Target, a DUF3343 domain-containing protein from Lachnospiraceae: MHQMDYYYILAFENTRDAMTALSLSREQIRALIMPIPSDISSGCGLALRFPDSTEEQILSFCQKLDFPCTLYKMVTAKVNGRRAVTKLFQQQHS

Starting antibody Fv, heavy and light chains: VH: QVQLVESGGGVVQPGRSLRLSCAASGFTFSDYTMHWVRQTPDRGLEWVAIIWHVGNTTFYADSVKGRFTISRDNYKNTLYLQMNSLRAEDTAVYFCARARDTEEISYVLDYWGQGTLVTVSS VL: DIQMTQSPSTLSASVGDRVTITCRASQSVWIELAWYQQKPGKAPKLLIYKASTLQTGVPSRFSGSGSGTEFTLTISGLQPDDFVTYYCLQYSLPYTFGQGTKVEIK

Here is the predicted structure of the unmutated complex.
Amino acid sequence: MHQMDYYYILAFENTRDAMTALSLSREQIRALIMPIPSDISSGCGLALRFPDSTEEQILSFCQKLDFPCTLYKMVTAKVNGRRAVTKLFQQQHS
Amino acid sequence: QVQLVESGGGVVQPGRSLRLSCAASGFTFSDYTMHWVRQTPDRGLEWVAIIWHVGNTTFYADSVKGRFTISRDNYKNTLYLQMNSLRAEDTAVYFCARARDTEEISYVLDYWGQGTLVTVSS
Amino acid sequence: DIQMTQSPSTLSASVGDRVTITCRASQSVWIELAWYQQKPGKAPKLLIYKASTLQTGVPSRFSGSGSGTEFTLTISGLQPDDFVTYYCLQYSLPYTFGQGTKVEIK
């Protein structure tokens, strides 16, 4: 039986920004730091995953960050070792 | 089945260096994030460093940053800790530990080695 | 950094007793909380992760509960091998451990 669950993955330009975002998340949203999935080929080697939050809650958190980041929605099921990925949000450096 | 075996501990003077090794078997080493954790009777367990399975991403406890370097060789299934500028407070049993698989929403340390003792004293 | 405070530091009990050990986090760790058992001269062994999920192969007399900042390990029906030391770990970087709880025979 298949399940159409999603991973929400936030990618960053560098490790410092990833760790800053992790620190900021502690009182706001459950976030797990992880290696960026191979299905996502841009950004630094670390990403945040948000396992228990709605897309709206995750977007709200991302919008509070003041450095470049990109939010992806990734289907959890693999087809031939790959997951489908959709870009949901991109924060540009000002 | 999962086995982690640390080696390279010993007695050294302050300011000297040691390199620890952790030989891994019973799992696909290159798929797993690895850690070093140390333990002393008076300070208990202290996390030291992480290296993600992509091999170029690392993070360190503040107490060792700039002095210790975690690295891995996925062809040899071996984790390393290069410890420079050693201090008395670095005296501890050093464990390597495996983080649970990234496919689950848990990055807990599920398997540990038996540890290797590092003693830093004059 | 998140401090983890375990209580009690030492606990005296008899075989068959039900005991509880608590950990308090200085900030929310959500459910990224694990419990470890450590026998003298051995590495820690994982008992519980995600606050309440029992690790494969761990006896069901061990259970965990809590979320956020307060967590409890319960051992129902202590066995002779359970008179050892227990640690909590919060595993959101940087990882931090509680100071440990030694369970001693009364």
């Amino acid at each position: 039986m298949h399940q159409m669950d999603y991973y929400y993955i936030l990618a960053f330009e560098n490790t410092r920004d990833a760790m800053t975002a992790l620190s900021l998340s502690r009182e706001q949203i459950r976030a797990l730091i992880m290696p960026i999935p191979s299905d996502i080929s841009s950004g630094c080697g670390l990403a945040l995953r948000f396992p228990d939050s709605t897309e709206e809650q995750i977007l709200s958190f991302c919008q509070k960050l003041d450095f470049p980041c990109t939010l992806y929605k990734m289907v959890t099921a693999k087809v031939n070792g790959r997951r489908a990925v959709t870009k949901l949000f991109q924060q540009q450096h000002s | 089945q999962v086995q982690l075996v640390e080696s390279g501990g010993g007695v050294v003077q302050p300011g000297r260096s040691l390199r620890l090794s952790c030989a891994a078997s019973g799992f696909t080493f290159s798929d797993y994030t690895m850690h070093w954790v140390r333990q002393t009777p008076d300070r208990g367990l202290e996390w030291v460093a992480i290296i993600w399975h992509v091999g170029n991403t690392t993070f360190y406890a503040d107490s060792v940053k700039g002095r210790f370097t975690i690295s891995r060789d996925n062809y040899k299934n071996t984790l390393y800790l290069q410890m420079n500028s050693l201090r008395a407070e670095d005296t501890a049993v050093y464990f390597c530990a495996r983080a649970r698989d990234t496919e689950e929403i848990s990055y807990v340390l599920d398997y540990w080695g038996q540890g290797t003792l590092v003693t830093v004293s004059s | 950094d998140i401090q983890m405070t375990q209580s009690p530091s030492t606990l005296s009990a008899s075989v068959g007793d039900r005991v509880t050990i608590t950990c308090r986090a200085s900030q929310s760790v959500w459910i990224e909380l694990a419990w470890y058992q450590q026998k003298p001269g051995k590495a820690p062994k994982l008992l519980i992760y995600k606050a309440s999920t029992l690790q494969t192969g761990v006896p069901s007399r061990f259970s965990g509960s809590g979320s956020g900042t307060e967590f409890t390990l319960t051992i129902s029906g202590l066995q002779p091998d359970d008179f050892v030391t227990y640690y909590c770990l919060q595993y959101s970087l940087p990882y931090t451990f509680g100071q440990g709880t030694k369970v001693e025979i009364k």

Numbering runs sequentially along each chain, following no antibody scheme. Nothing here is measured in a lab: every structure and outcome is a model's prediction.

The site has two parts. The heavy chain covers the target's strand residues L32 to P35 and L46, largely with aromatic side chains. The light chain meets R26 and Q28 on a target helix, and I29 and R30 in the following loop. The starting design is our first lead.

## Mutant 1

With light Q27D in place, predicted binding falls sharply. This CDR-L1 glutamine only grazes the target's R26 and E27. The aspartate forms a salt bridge with target R30, but in a different pose, so the new charge may be drawing the antibody out of its original fit.

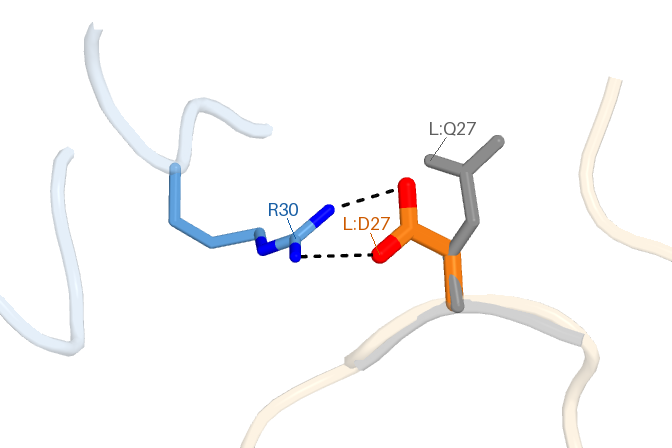
Light Q27D near target R30, with the old binder overlaid on the new pose; in close-ups, old side chains are gray, new ones orange and target residues blue. The close-ups each come from a single predicted structure, whose polar contacts are dashed; the discussion ignores those that don't recur across predictions.

## Mutant 2

The computed effect of heavy E103R with light S92D and L93Q is strongly detrimental. Heavy E103 forms a salt bridge with target R83, while light S92 and the L93 backbone hydrogen-bond to target R26. The mutant cannot be placed reliably. Reversing a paired charge is a plausible cause, but the substitutions cannot be separated.

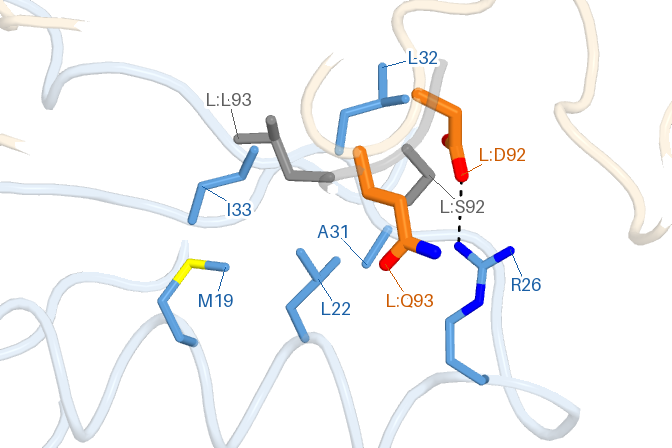
Light S92D and L93Q with target M19, L22, R26 and I33.

## Mutant 3

Per the model, binding after light S28D moves steeply downward. The serine brushes target R26 and E27, whereas the aspartate pairs with R30. The pose shifts, and light W30 leaves target Q28 while heavy I105 leaves target L32. Again, a new salt bridge seems to cost existing packing.

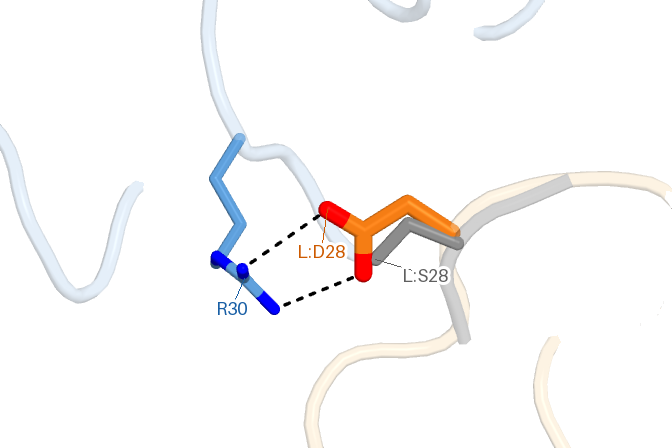
Light S28D and target R30, with the old binder overlaid on the new pose.

## Mutant 4

As I read the prediction, light W30E is a large loss for binding. This CDR-L1 tryptophan lies against target Q28, I29 and R30 and hydrogen-bonds to the R26 backbone. With glutamate, no dependable pose emerges. A small charged group probably cannot replace the broad ring, even beside an arginine.

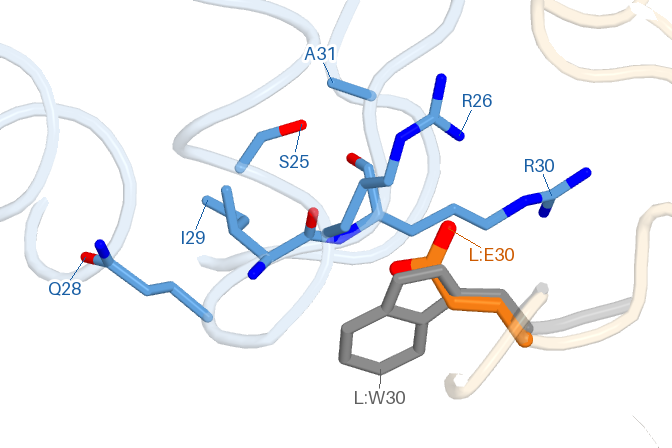
Light W30E beside target S25 to A31, with the mutant overlaid on the earlier pose.

## Mutant 5

The predicted outcome of heavy H53M with light Q27N and L93Y is a major loss of binding. In the current lead, heavy H53 in CDR-H2 rests on target P35, and both light residues lie by target R26. The model cannot settle on a pose, leaving no contacts to show which substitution is responsible.

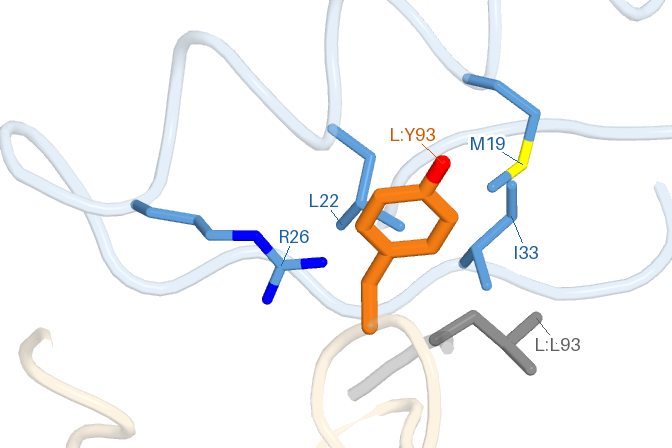
Light L93Y near target M19, L22, R26 and I33, with the mutant overlaid on the earlier pose.

## Mutant 6

Benchmarked against the current lead, light S28R, S92D and L93A together rank far lower for predicted binding. All three positions border target R26, and the mutant's placement is uncertain. S92D also appears in mutant 2, which makes it a suspect, but an arginine near target R26 and R30 could be repelled too.

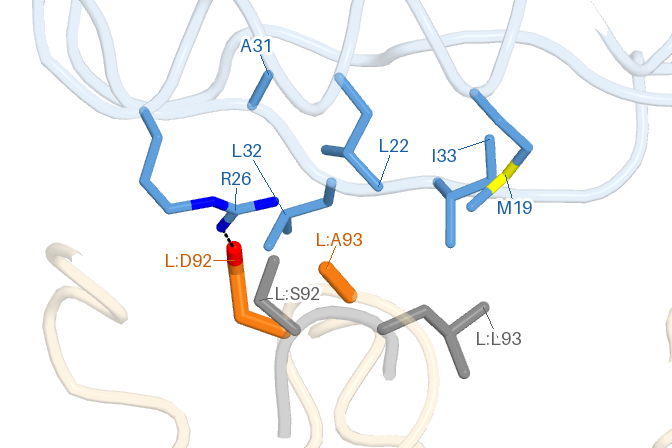
Light S92D and L93A with target M19, L22, R26 and I33.

## Mutant 7

With light E32D in place, predicted binding rises. This CDR-L1 glutamate forms a salt bridge with target R30 and touches L32. Aspartate, one methylene shorter, keeps the bridge and gives up the L32 contact, so it may hold the charge at a better distance. This mutant becomes the current lead.

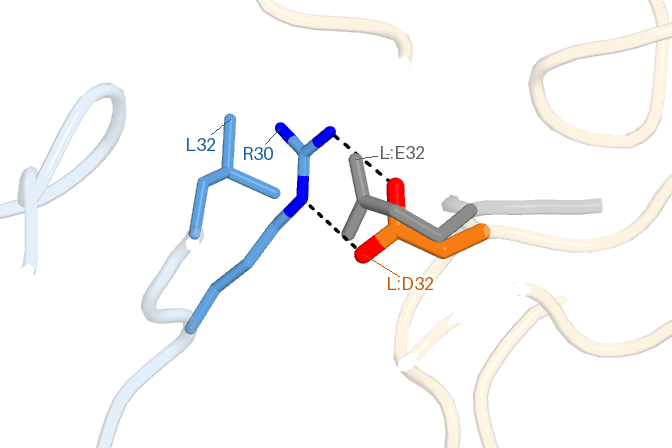
Light E32D with target R30 and L32.

## Mutant 8

The modelled effect of light I31N with S92F is severely detrimental. Light I31 leans on target R30, but asparagine makes no lasting contact. At light 92, phenylalanine trades the hydrogen bond to target R26 for packing on L22 and R26. Either lost interaction could matter, and the added packing does not appear to compensate.

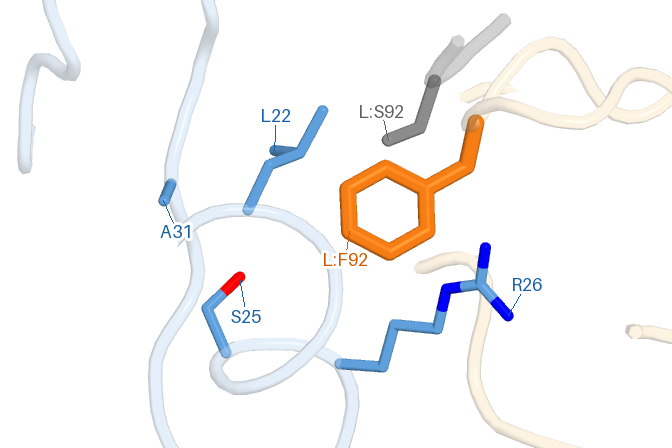
Light S92F with target L22, S25, R26 and A31.

## Mutant 9

After heavy I105M with light Q27M and D32W, modelled binding moves far downward. Light W32 lies on target L32 and R49, without the R30 salt bridge. The pose shifts, and heavy 105 in CDR-H3 moves from target L32, R49 and P51 to Y7, M34, P37 and M74. Light 27 still skims R26. I suspect the lost bridge, though it is not tested alone.

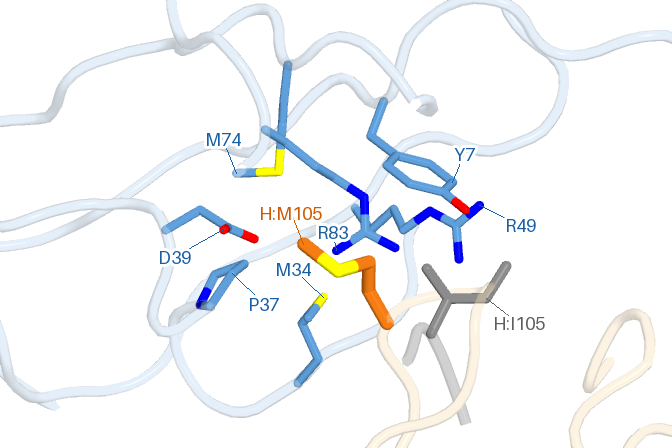
Heavy I105M with target Y7, M34, P37 and M74, with the old binder overlaid on the new pose.

## Mutant 10

As I read the prediction, heavy E104Y with light S28N is a non-event for binding. Heavy E104 has no stable partner, and tyrosine reaches target M34. Light N28 adds a hydrogen bond to the target's R26 backbone. However, heavy Y107 loses M34 and heavy I105 loses P51, so gains and losses may cancel.

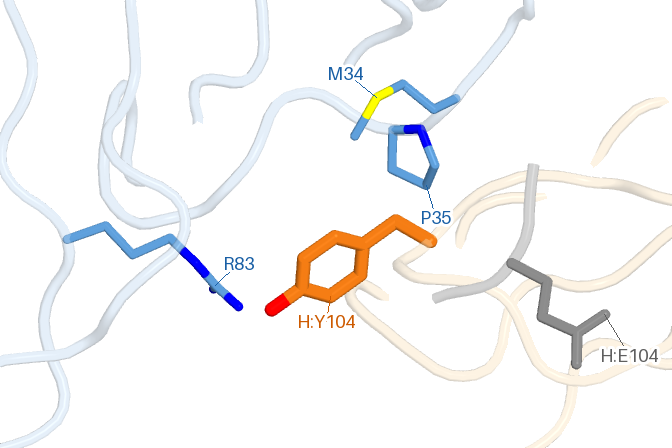
Heavy E104Y with target M34, P35 and R83, with the old binder overlaid on the new pose.

## Mutant 11

The computed outcome of heavy E104Y with I105G is a large loss of binding. Tyrosine now lands on target T76, and glycine replaces the isoleucine's packing with a backbone hydrogen bond to target Y7. The pose shifts, taking light W30 off target Q28 and light I31 off R30. Rearranging CDR-H3 can apparently disturb the light chain's grip.

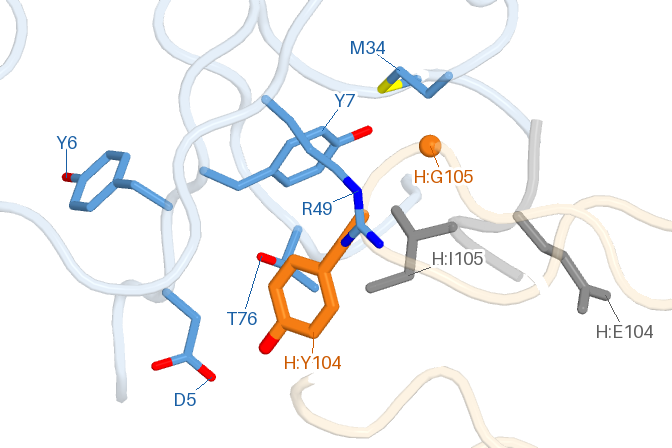
Heavy I105G and E104Y with target Y7, M34, R49 and T76, with the old binder overlaid on the new pose.

## Mutant 12

Benchmarked against the current lead, heavy I105L with light S92T and L93F ranks about equally for predicted binding. Leucine keeps target R49 and P51 but drops L32. Threonine preserves the hydrogen bond to target R26, and phenylalanine extends light 93's packing from M19 to L22 and I33. Keeping each position's chemical character may explain the tolerance, but the current lead stays.

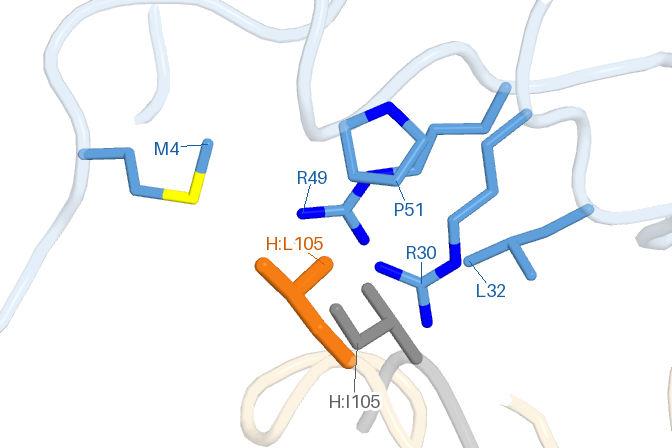
Heavy I105L with target L32, R49 and P51.

## Mutant 13

With heavy E104Y and S106A in place, predicted binding stays level. As in mutant 10, tyrosine takes over target M34 from heavy Y107, and heavy I105 loses P51. Heavy 106, previously unengaged, makes a backbone hydrogen bond with target I33. This looks like another even exchange.

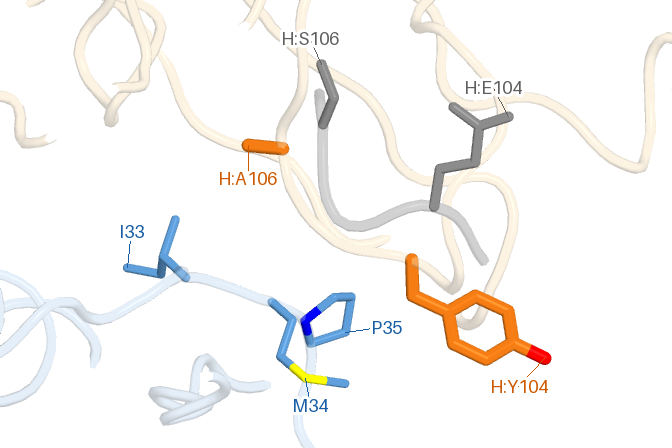
Heavy E104Y and S106A with target I33, M34 and P35, with the old binder overlaid on the new pose.

## Mutant 14

The predicted effect of heavy G55I with light D32Y and S92P is strongly detrimental. Heavy G55 in CDR-H2 just brushes target C44. The light substitutions remove the acid that pairs with target R30 and the hydroxyl that bonds to R26. No credible pose results, and any of the three could contribute.

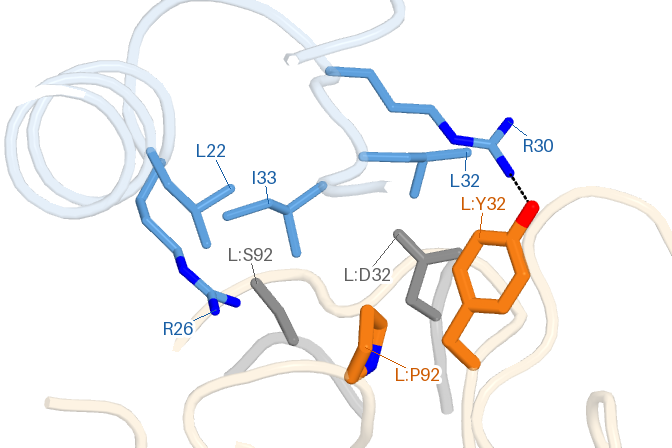
Light D32Y and S92P with target L22, R26, R30 and L32.

## Mutant 15

Per the model, binding after light Q27D, now on the lead carrying D32, moves neither up nor down. Where glutamine grazes target R26, aspartate settles against it, without the R30 bridge seen in mutant 1. Perhaps light D32 holds R30 more securely. The same substitution can behave differently in another background.

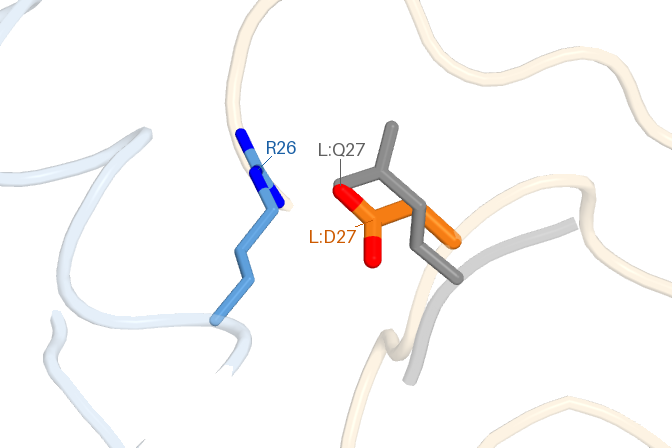
Light Q27D with target R26.

## Mutant 16

As I read the prediction, heavy T102I with I105G is a gain for binding. Neither residue at 102 makes steady contact, and glycine gives up the packing on target L32, R49 and P51. Neighboring heavy E103 gains a salt bridge with target R30 and a backbone hydrogen bond to R49, despite nearing the acidic D52.

Glycine may let CDR-H3 settle differently, but it also appears in mutant 11, so credit belongs to the pair. Both are carried into the current lead.

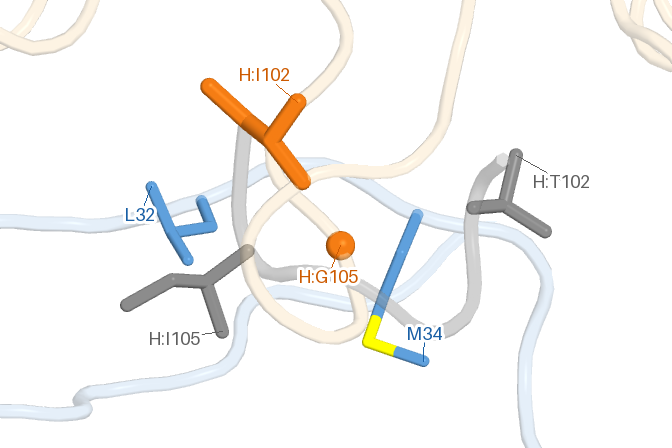
Heavy I105G and T102I with target L32 and M34, with the old binder overlaid on the new pose.

## Mutant 17

The modelled outcome of heavy G105Y is a loss of binding. Glycine only skims target L32 to M34, whereas tyrosine presses on R49. Heavy E103 loses its backbone bond to R49, and heavy E104 loses its contacts with target Y7. In this loop arrangement, a bulky ring seems to displace its neighbors.

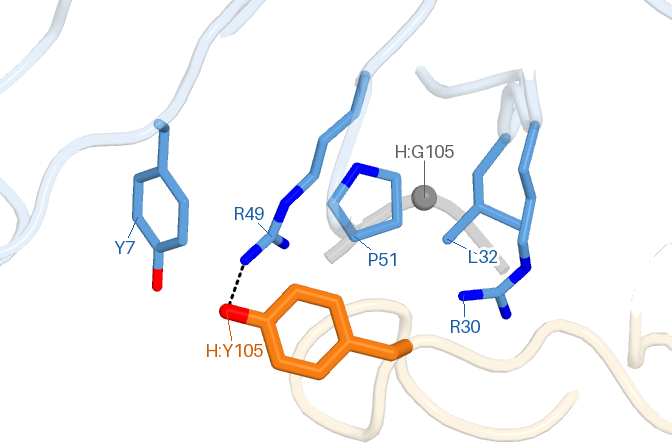
Heavy G105Y with target Y7, R30, L32 and R49, with the old binder overlaid on the new pose.

## Mutant 18

Benchmarked against the current lead, heavy E104Y and Y107W with light S28N rank higher for predicted binding. Heavy E104 already touches target Y7 and bonds to R49 through its backbone. Tyrosine keeps that bond and spreads across Y7, M34, R49 and M74, a largely hydrophobic patch. Heavy W107 retains M34 and P35, so both rings now share M34.

Light N28 hardly engages the target, and light L93 loses its backbone bond to R26. The wider aromatic packing plausibly explains the gain, though no substitution is isolated. All three are kept.

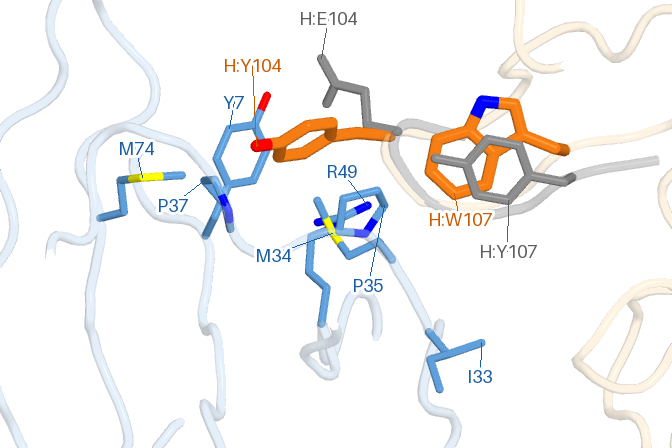
Heavy E104Y and Y107W with target Y7, M34, P35, R49 and M74.

## What the target wants

The best design is mutant 18, which carries heavy T102I, E104Y, I105G and Y107W with light S28N and E32D. It has a confidently modelled interface and far better predicted binding than the start.

Final sequence: VH: QVQLVESGGGVVQPGRSLRLSCAASGFTFSDYTMHWVRQTPDRGLEWVAIIWHVGNTTFYADSVKGRFTISRDNYKNTLYLQMNSLRAEDTAVYFCARARDIEYGSWVLDYWGQGTLVTVSS VL: DIQMTQSPSTLSASVGDRVTITCRASQNVWIDLAWYQQKPGKAPKLLIYKASTLQTGVPSRFSGSGSGTEFTLTISGLQPDDFVTYYCLQYSLPYTFGQGTKVEIK

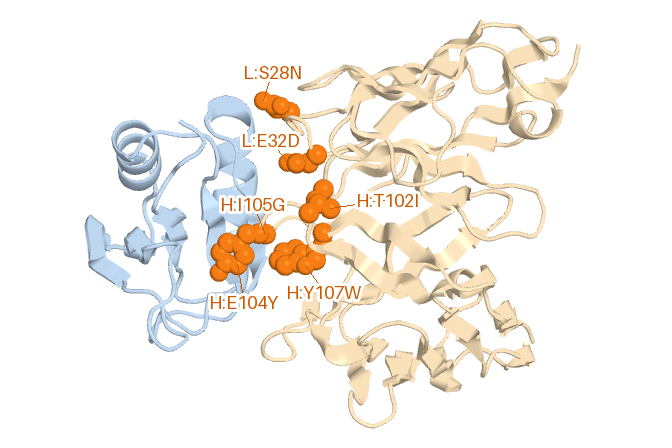
The final complex, with the target pale blue, the binder pale orange and side chains that differ from the start as orange spheres.

The predictions favor surrounding target R30 with a short acid at light 32, glutamate at heavy 103, and packing from light W30 and I31. On the strands, they favor aromatics: heavy W52 on P35 and L46, W107 on M34 and P35, and Y104 across Y7, M34, R49 and M74. That tyrosine is part of a gain only once heavy I102 and G105 are both present. Heavy F59 and light L93 supply hydrophobic cover for target M19, and a small hydroxyl side chain at light 92 suits the region near R26.

The predictions argue against replacing light W30 with an acid, or putting a bulky ring at heavy 105 in the rearranged loop. Aromatics at light 32 appear only in combinations that fare badly. Be wary of extra acids at light 27 or 28, since on the starting design each reaches R30 at the price of a changed pose.